# Mutating a minibinder against UDP-glucose 4-epimerase

The target is UDP-glucose 4-epimerase from Burkholderiaceae.

Target sequence: MTLSGTVVERHWTVSADTSPVPGGFACTIRVSHDGAGGSFAHEFKHFKTFCSEREAVLDGLREGMLWIEQKLSKTFSM

Starting binder sequence: MTEEEFKKKIEKKLEKFKKDGEKPIPLIVYISENGPILKLEIEAYAKNIIPLVLLIMEFLLDYLEEKENN

Predicted structure:
């Protein structure tokens, strides 16, 4: 049984998928963007192991949204 | 509480972020366990959507925990 949280914005999607691991819960973060002229998708694991699925989802979404915010900022700052 | 009552509660709390002159940002926020459990389609009025999304997710997680305990 795995809990996940997802947010879909107009041009991007972030999801945080949790899974049980030794010591707690791990979180896999998936980020995608689909806008004019192209799209990209990226997947990475959160660096922490969480005590609960709740914290894993919340921190996973936070990190995913921060990642795409920074990615889009760098892409348009050239 | 029922799913419909919960969704009304969330929408009511989000109205306090509504401001004149701000363009809404369409958002879909949901939790899944074995397929989608609860899904909100909303228009949000916030300059920084990260705190708003996390608030909504906390409400969804609270609802899920209440359903599992009842």
């Amino acid at each position: 049984m795995t809990l996940s949280g997802t947010v879909v914005e107009r041009h991007w999607t972030v999801s945080a998928d949790t899974s049980p691991v030794p010591g707690g819960f791990a979180c896999t973060i998936r980020v995608s963007h689909d806008g004019a002229g192209g799209s990209f998708a990226h997947e990475f694991k959160h660096f922490k192991t969480f005590c609960s699925e709740r914290e894993a989802v919340l921190d996973g979404l936070r990190e995913g949204m921060l990642w795409i915010e920074q990615k889009l900022s760098k892409t348009f700052s050239m | 509480m029922t799913e419909e009552e919960f969704k009304k509660k969330i929408e009511k709390k989000l109205e306090k972020f509504k401001k004149d002159g701000e363009k809404p940002i369409p958002l879909i926020v949901y939790i899944s366990e074995n397929g989608p459990i609860l899904k909100l389609e909303i228009e949000a009025y916030a300059k920084n959507i990260i705190p708003l999304v996390l608030l909504i997710m906390e409400f969804l997680l609270d609802y899920l925990e209440e359903k599992e305990n009842n």

All structures and binding effects described here are computed predictions, not experimental measurements.

## Y30→R + I31→H

In the binder's first strand, Y30 lies against target T6 and pairs with its backbone, while I31 touches target L3. Compared with the starting design, the variant shows a large predicted loss of affinity.

Neither new residue keeps a steady contact. The binder shifts, and its L38, L40 and I42 pair with the target strand instead. The more polar side chains may unsettle the original pairing, though their effects cannot be separated.

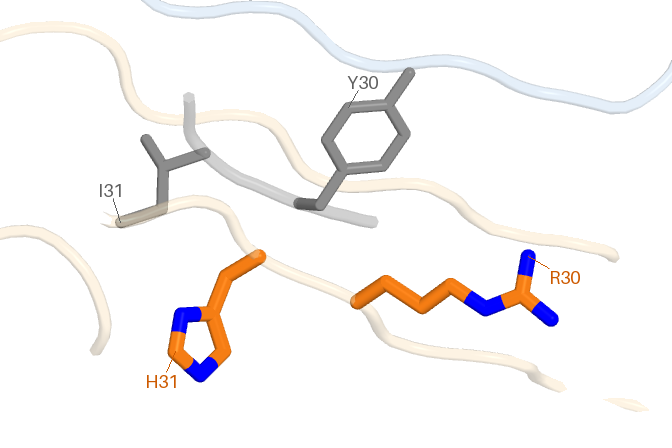
Y30→R + I31→H, with the old binder overlaid on the new pose, old side chains gray and new ones orange; target residues, blue in other close-ups, are too distant to appear. Only one of the repeated predictions is pictured each time, with dashes for its possible hydrogen bonds; the text follows the consensus of the predictions, so the two can differ.

## E33→L + M57→F

Binder loop residue E33 touches target M1 and L3, near the like charge of target E53. M57, in the binder's second helix, meets target G5, V57, L58 and L61. Grafting both mutations onto the starting design leaves its predicted grip about the same.

L33 touches target L3, and F57 meets target G5, T6 and L61. Relief of charge repulsion might be offset by altered packing, or both effects may be small.

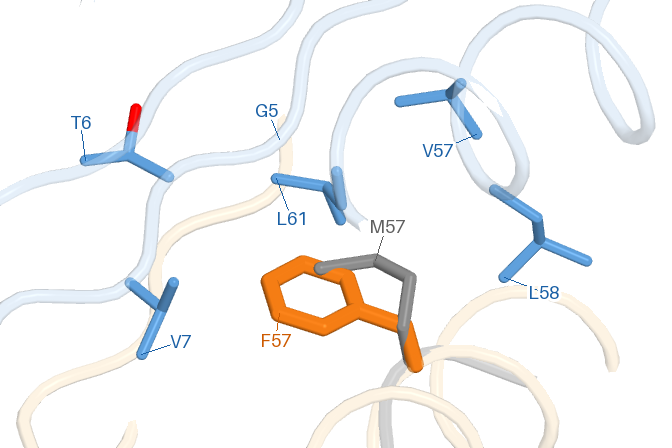
M57→F with target G5, T6, V7, V57, L58 and L61.

## I28→V + L61→G

Binder strand residue I28 touches target V8 and pairs with its backbone, while the binder's helical L61 rests against target R54 and L58. Together, the mutations are predicted to harm binding.

V28 keeps the backbone bond, but G61 scarcely reaches its neighbours. Glycine removes hydrophobic surface and tends to destabilize helices, a plausible cause that this pair alone cannot establish.

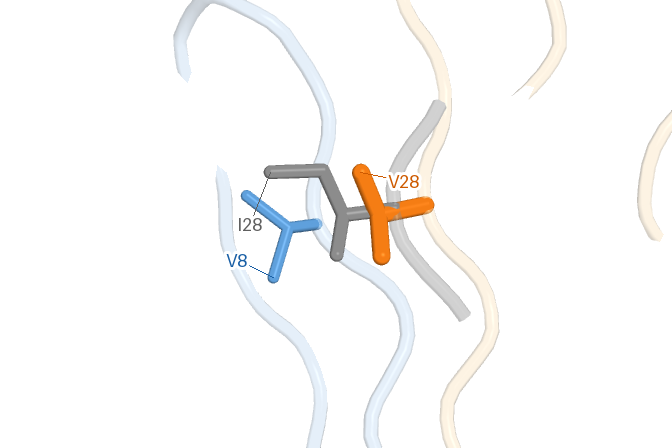
I28→V beside target V8.

## I28→P + L54→Y

Binder I28 pairs with target V8, and binder L54 sits against L58, R62 and M65 of the target helix. For this variant, the model expects binding to fall sharply.

No reliable bound arrangement emerges. Proline lacks the amide hydrogen used in strand pairing, and tyrosine may crowd the helices, so either could be responsible.

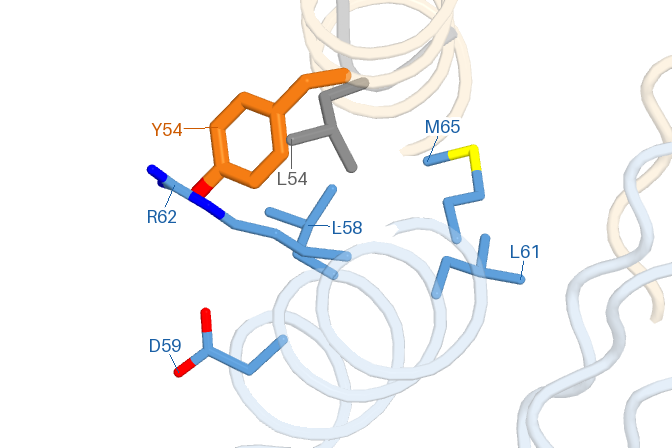
L54→Y with target L58, D59, L61, R62 and M65.

## I28→V

This mutation shortens binder I28, which meets target V8 through both packing and backbone pairing. Taken alone, it gives a variant predicted to bind about as tightly as the starting design.

The backbone bond survives and the packing goes, suggesting that the extra methyl group is dispensable. This also points to L61→G as the likelier cause of the loss with I28→V + L61→G.

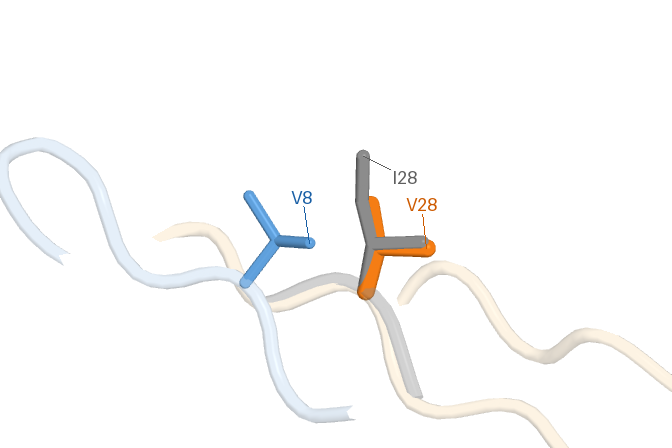
I28→V next to target V8.

## E58→I + D62→T

On the binder's second helix, E58 touches target L58 and D62 forms a salt bridge with target R54. With both mutations, the binder is expected to bind about as tightly as before.

I58 still touches target L58, and T62 hydrogen-bonds to target R54, perhaps standing in for the salt bridge. The starting design remains the best so far.

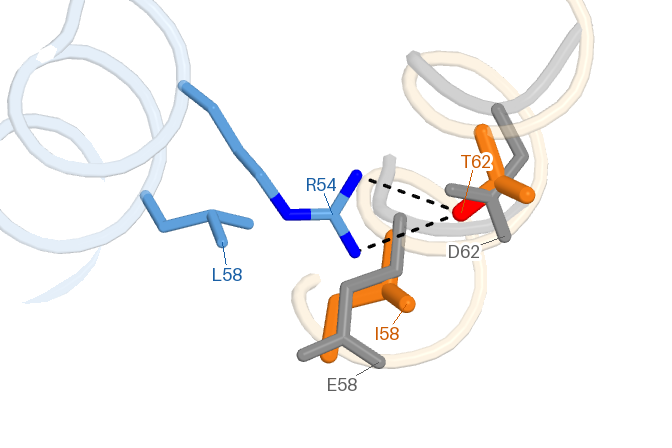
E58→I + D62→T with target R54 and L58.

## L27→V

Binder strand residue L27 lies against target E9. Compared with the starting design, the binder carrying L27→V shows a predicted gain in affinity, and the mutation is carried forward.

V27 only grazes target V7, V8 and E9, and binder I28 loses its packing against V8, so the contacts do not explain the gain. One possibility is that β-branched valine better supports the strand conformation.

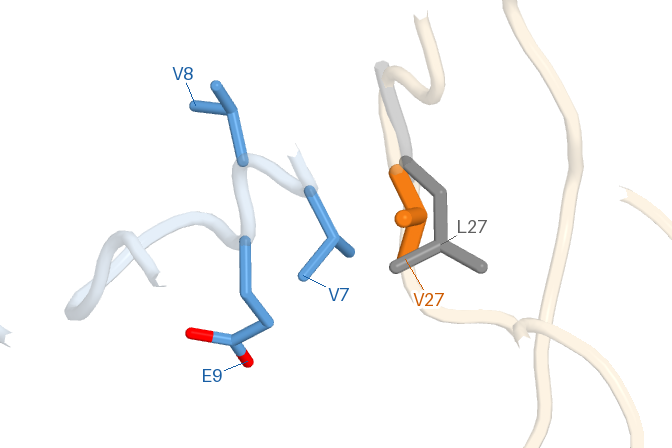
L27→V with target V7, V8 and E9.

## L61→I

Binder L61 contacts target R54 and L58. Placing isoleucine here in the best design so far leaves its modelled grip essentially unchanged, and the variant is set aside.

I61 keeps those contacts and reaches target L3, while binder E33 loses touch with L3. The exchange may simply redistribute packing.

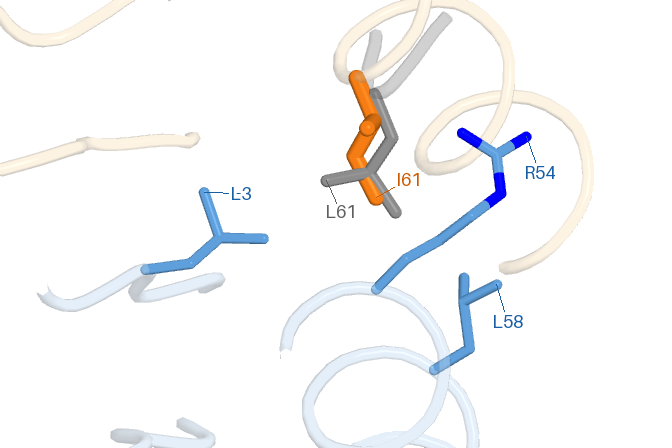
L61→I with target L3, R54 and L58.

## S32→L + L54→F

Binder S32 pairs with the backbone of target S4 and makes a further hydrogen bond to it. Binder L54 here touches target R62 and M65. The combination is predicted to be very harmful to binding.

L32 retains only the backbone bond. F54 meets target L58, R62 and M65, but binder I50 loses target L66 and binder M57 loses target V57. The missing hydrogen bond, a ring too bulky for the space between helices, or both may account for the loss.

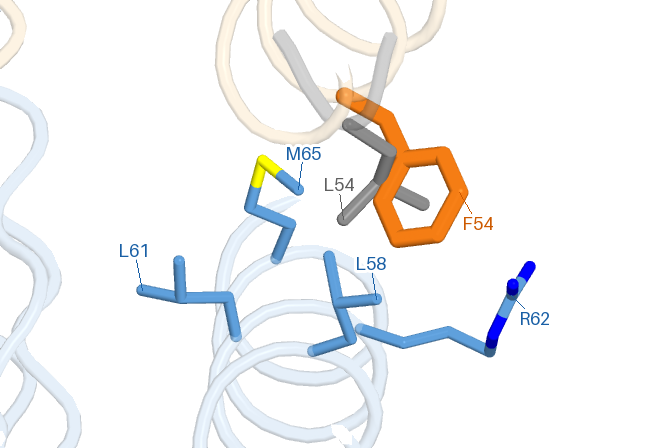
L54→F with target L58, L61, R62 and M65.

## I25→Q + I28→V

Binder I25 rests against target E9, and I28 pairs with target V8. For these mutations, the model expects binding to fall.

V28 preserves the pairing, while Q25 makes only glancing contact with target E9 and R10. Since I28→V was neutral in the starting design, lost packing at position 25 is the likelier cause.

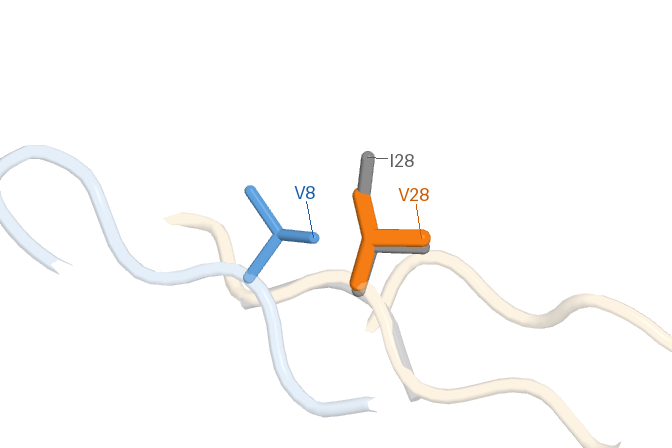
I28→V alongside target V8.

## E33→R + L61→I

Binder E33 touches target L3 and sits near negatively charged target E53, while binder L61 meets target R54 and L58. This variant is predicted to bind far more tightly than the best design so far, and both mutations join L27→V.

R33 forms a salt bridge with target E53 and lies against T2 and L3. I61 also reaches target L3. Because L61→I alone changed little, the gain probably comes mainly from turning charge repulsion into attraction.

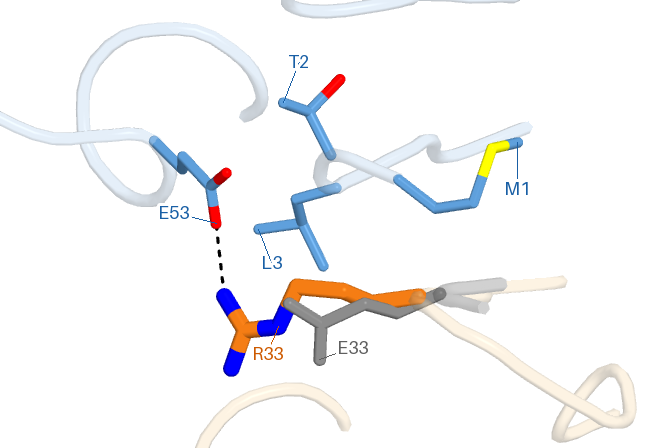
E33→R with target M1, T2, L3 and E53.

## V27→I + S32→N

Binder V27 lightly brushes target V7, V8 and E9, and S32 pairs with target S4. With these mutations, the binder is expected to bind about as tightly as the best design so far, and neither is kept.

I27 rests against target E9, and N32 preserves the backbone bond. Retaining both β-branching and strand pairing may be why little changes.

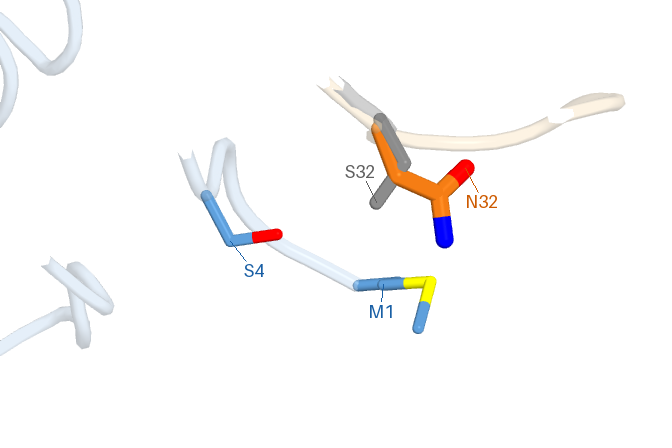
S32→N with target M1 and S4.

## R33→L

Binder R33 touches target T2 and L3 and bridges to target E53. Relative to the best design so far, the leucine variant shows a large predicted loss of affinity.

L33 keeps only the contact with target L3, and a new backbone bond between binder N34 and target T2 does not compensate. This single mutation supports the inference that positive charge matters here beyond hydrophobic contact.

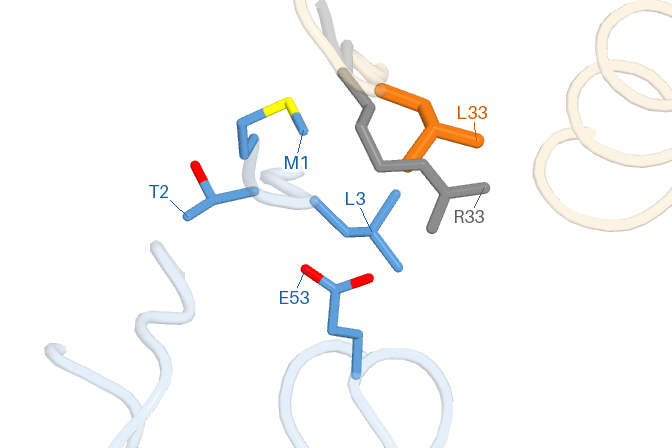
R33→L with target M1, T2, L3 and E53.

## R33→L + N34→G

Next to binder R33 and its salt bridge with target E53, binder N34 touches target M1 and hydrogen-bonds to its backbone. Grafting both mutations onto the best design so far greatly loosens its predicted grip.

L33 touches target L3, and G34 pairs with the backbone of target T2. A more flexible loop apparently cannot replace the salt bridge.

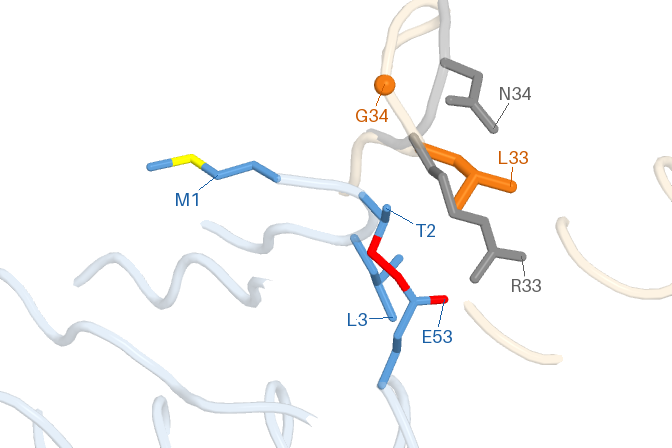
R33→L + N34→G with target M1, T2, L3 and E53.

## I28→V + D62→W

Binder I28 pairs with target V8, and binder D62 forms a salt bridge with target R54. These mutations are computed to be strongly detrimental to binding.

V28 keeps its backbone bond, but W62 finds no lasting contact. Given the earlier neutrality of I28→V, tryptophan is the likelier cause. Threonine at position 62 was tolerated alongside E58→I, which suggests that target R54 needs a polar partner, though not necessarily a charged one.

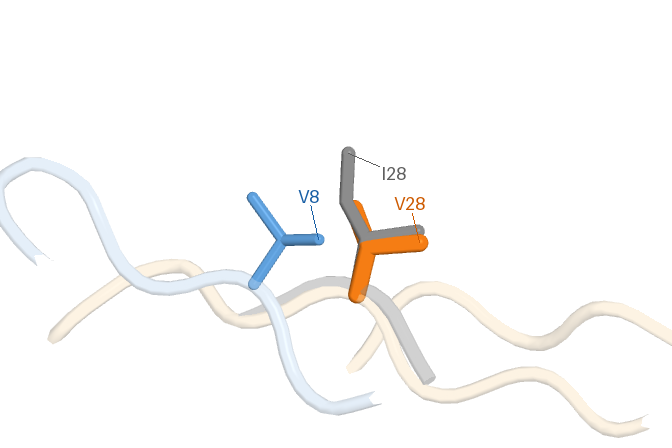
I28→V with target V8.

## Y30→T + N34→G

Binder Y30 pairs with target T6 and lies against T6 and V8, while binder N34 contacts target M1. For this pair, the model expects binding to rise, and both mutations are kept.

T30 retains the backbone pairing and adds hydrogen bonding to the backbone and side chain of target T6. Binder V29 now meets target V7, while G34 hardly reaches M1. Threonine's hydroxyl and strand preference may help, as may glycine's freedom in the loop, but neither mutation is tested alone.

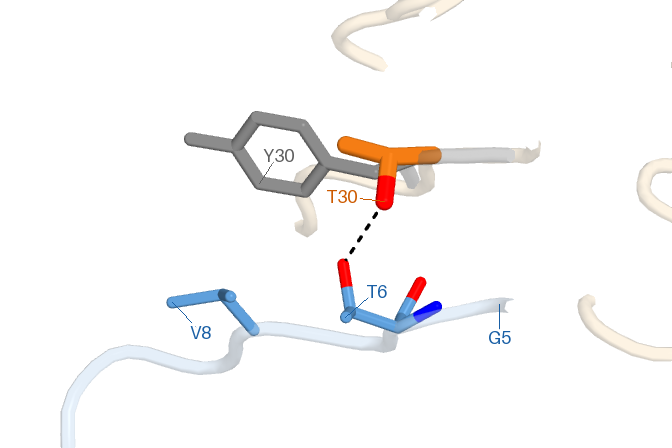
Y30→T with target G5, T6 and V8.

## The design with L27→V + Y30→T + E33→R + N34→G + L61→I

The best design overall has a confidently modelled interface and is predicted to bind far more tightly than the starting design.

Final sequence: MTEEEFKKKIEKKLEKFKKDGEKPIPVIVTISRGGPILKLEIEAYAKNIIPLVLLIMEFLIDYLEEKENN

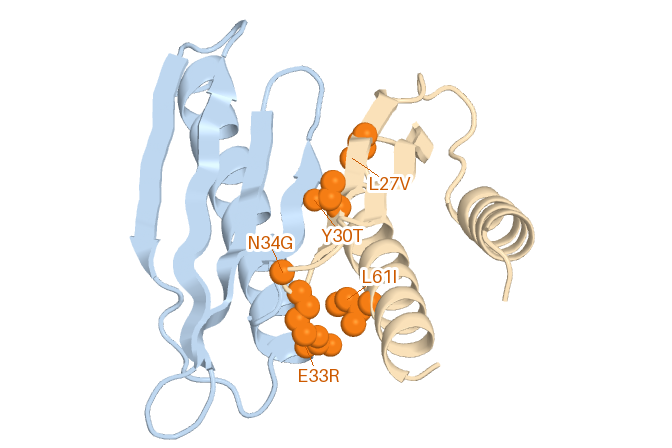
The final complex, with the target pale blue, the binder pale orange and side chains that differ from the start as orange spheres.

## What the target wants from a binder

The predictions favor a binder strand whose positions 28, 30 and 32 pair with the backbone of target V8, T6 and S4. β-branched residues suit this strand: isoleucine at 25 and 31, valine or isoleucine at 27 and 28, and threonine at 30, tested together with glycine at 34. The clearest preference is for arginine at binder position 33, opposite target E53.

Along the binder helix, the favored design sets hydrophobic I49, I50, V53, L54, M57 and I61 against a target surface that includes W12, L58, L61, M65 and L66. Binder position 62 appears to need a polar partner for target R54, such as aspartate or threonine.

The predictions argue against leucine at binder position 33 and, less directly, glutamine at 25, glycine at 61 and tryptophan at 62. They also disfavor Y30→R + I31→H, I28→P + L54→Y and S32→L + L54→F, so proline in the strand and aromatic bulk at 54 warrant caution, although their individual effects remain unresolved.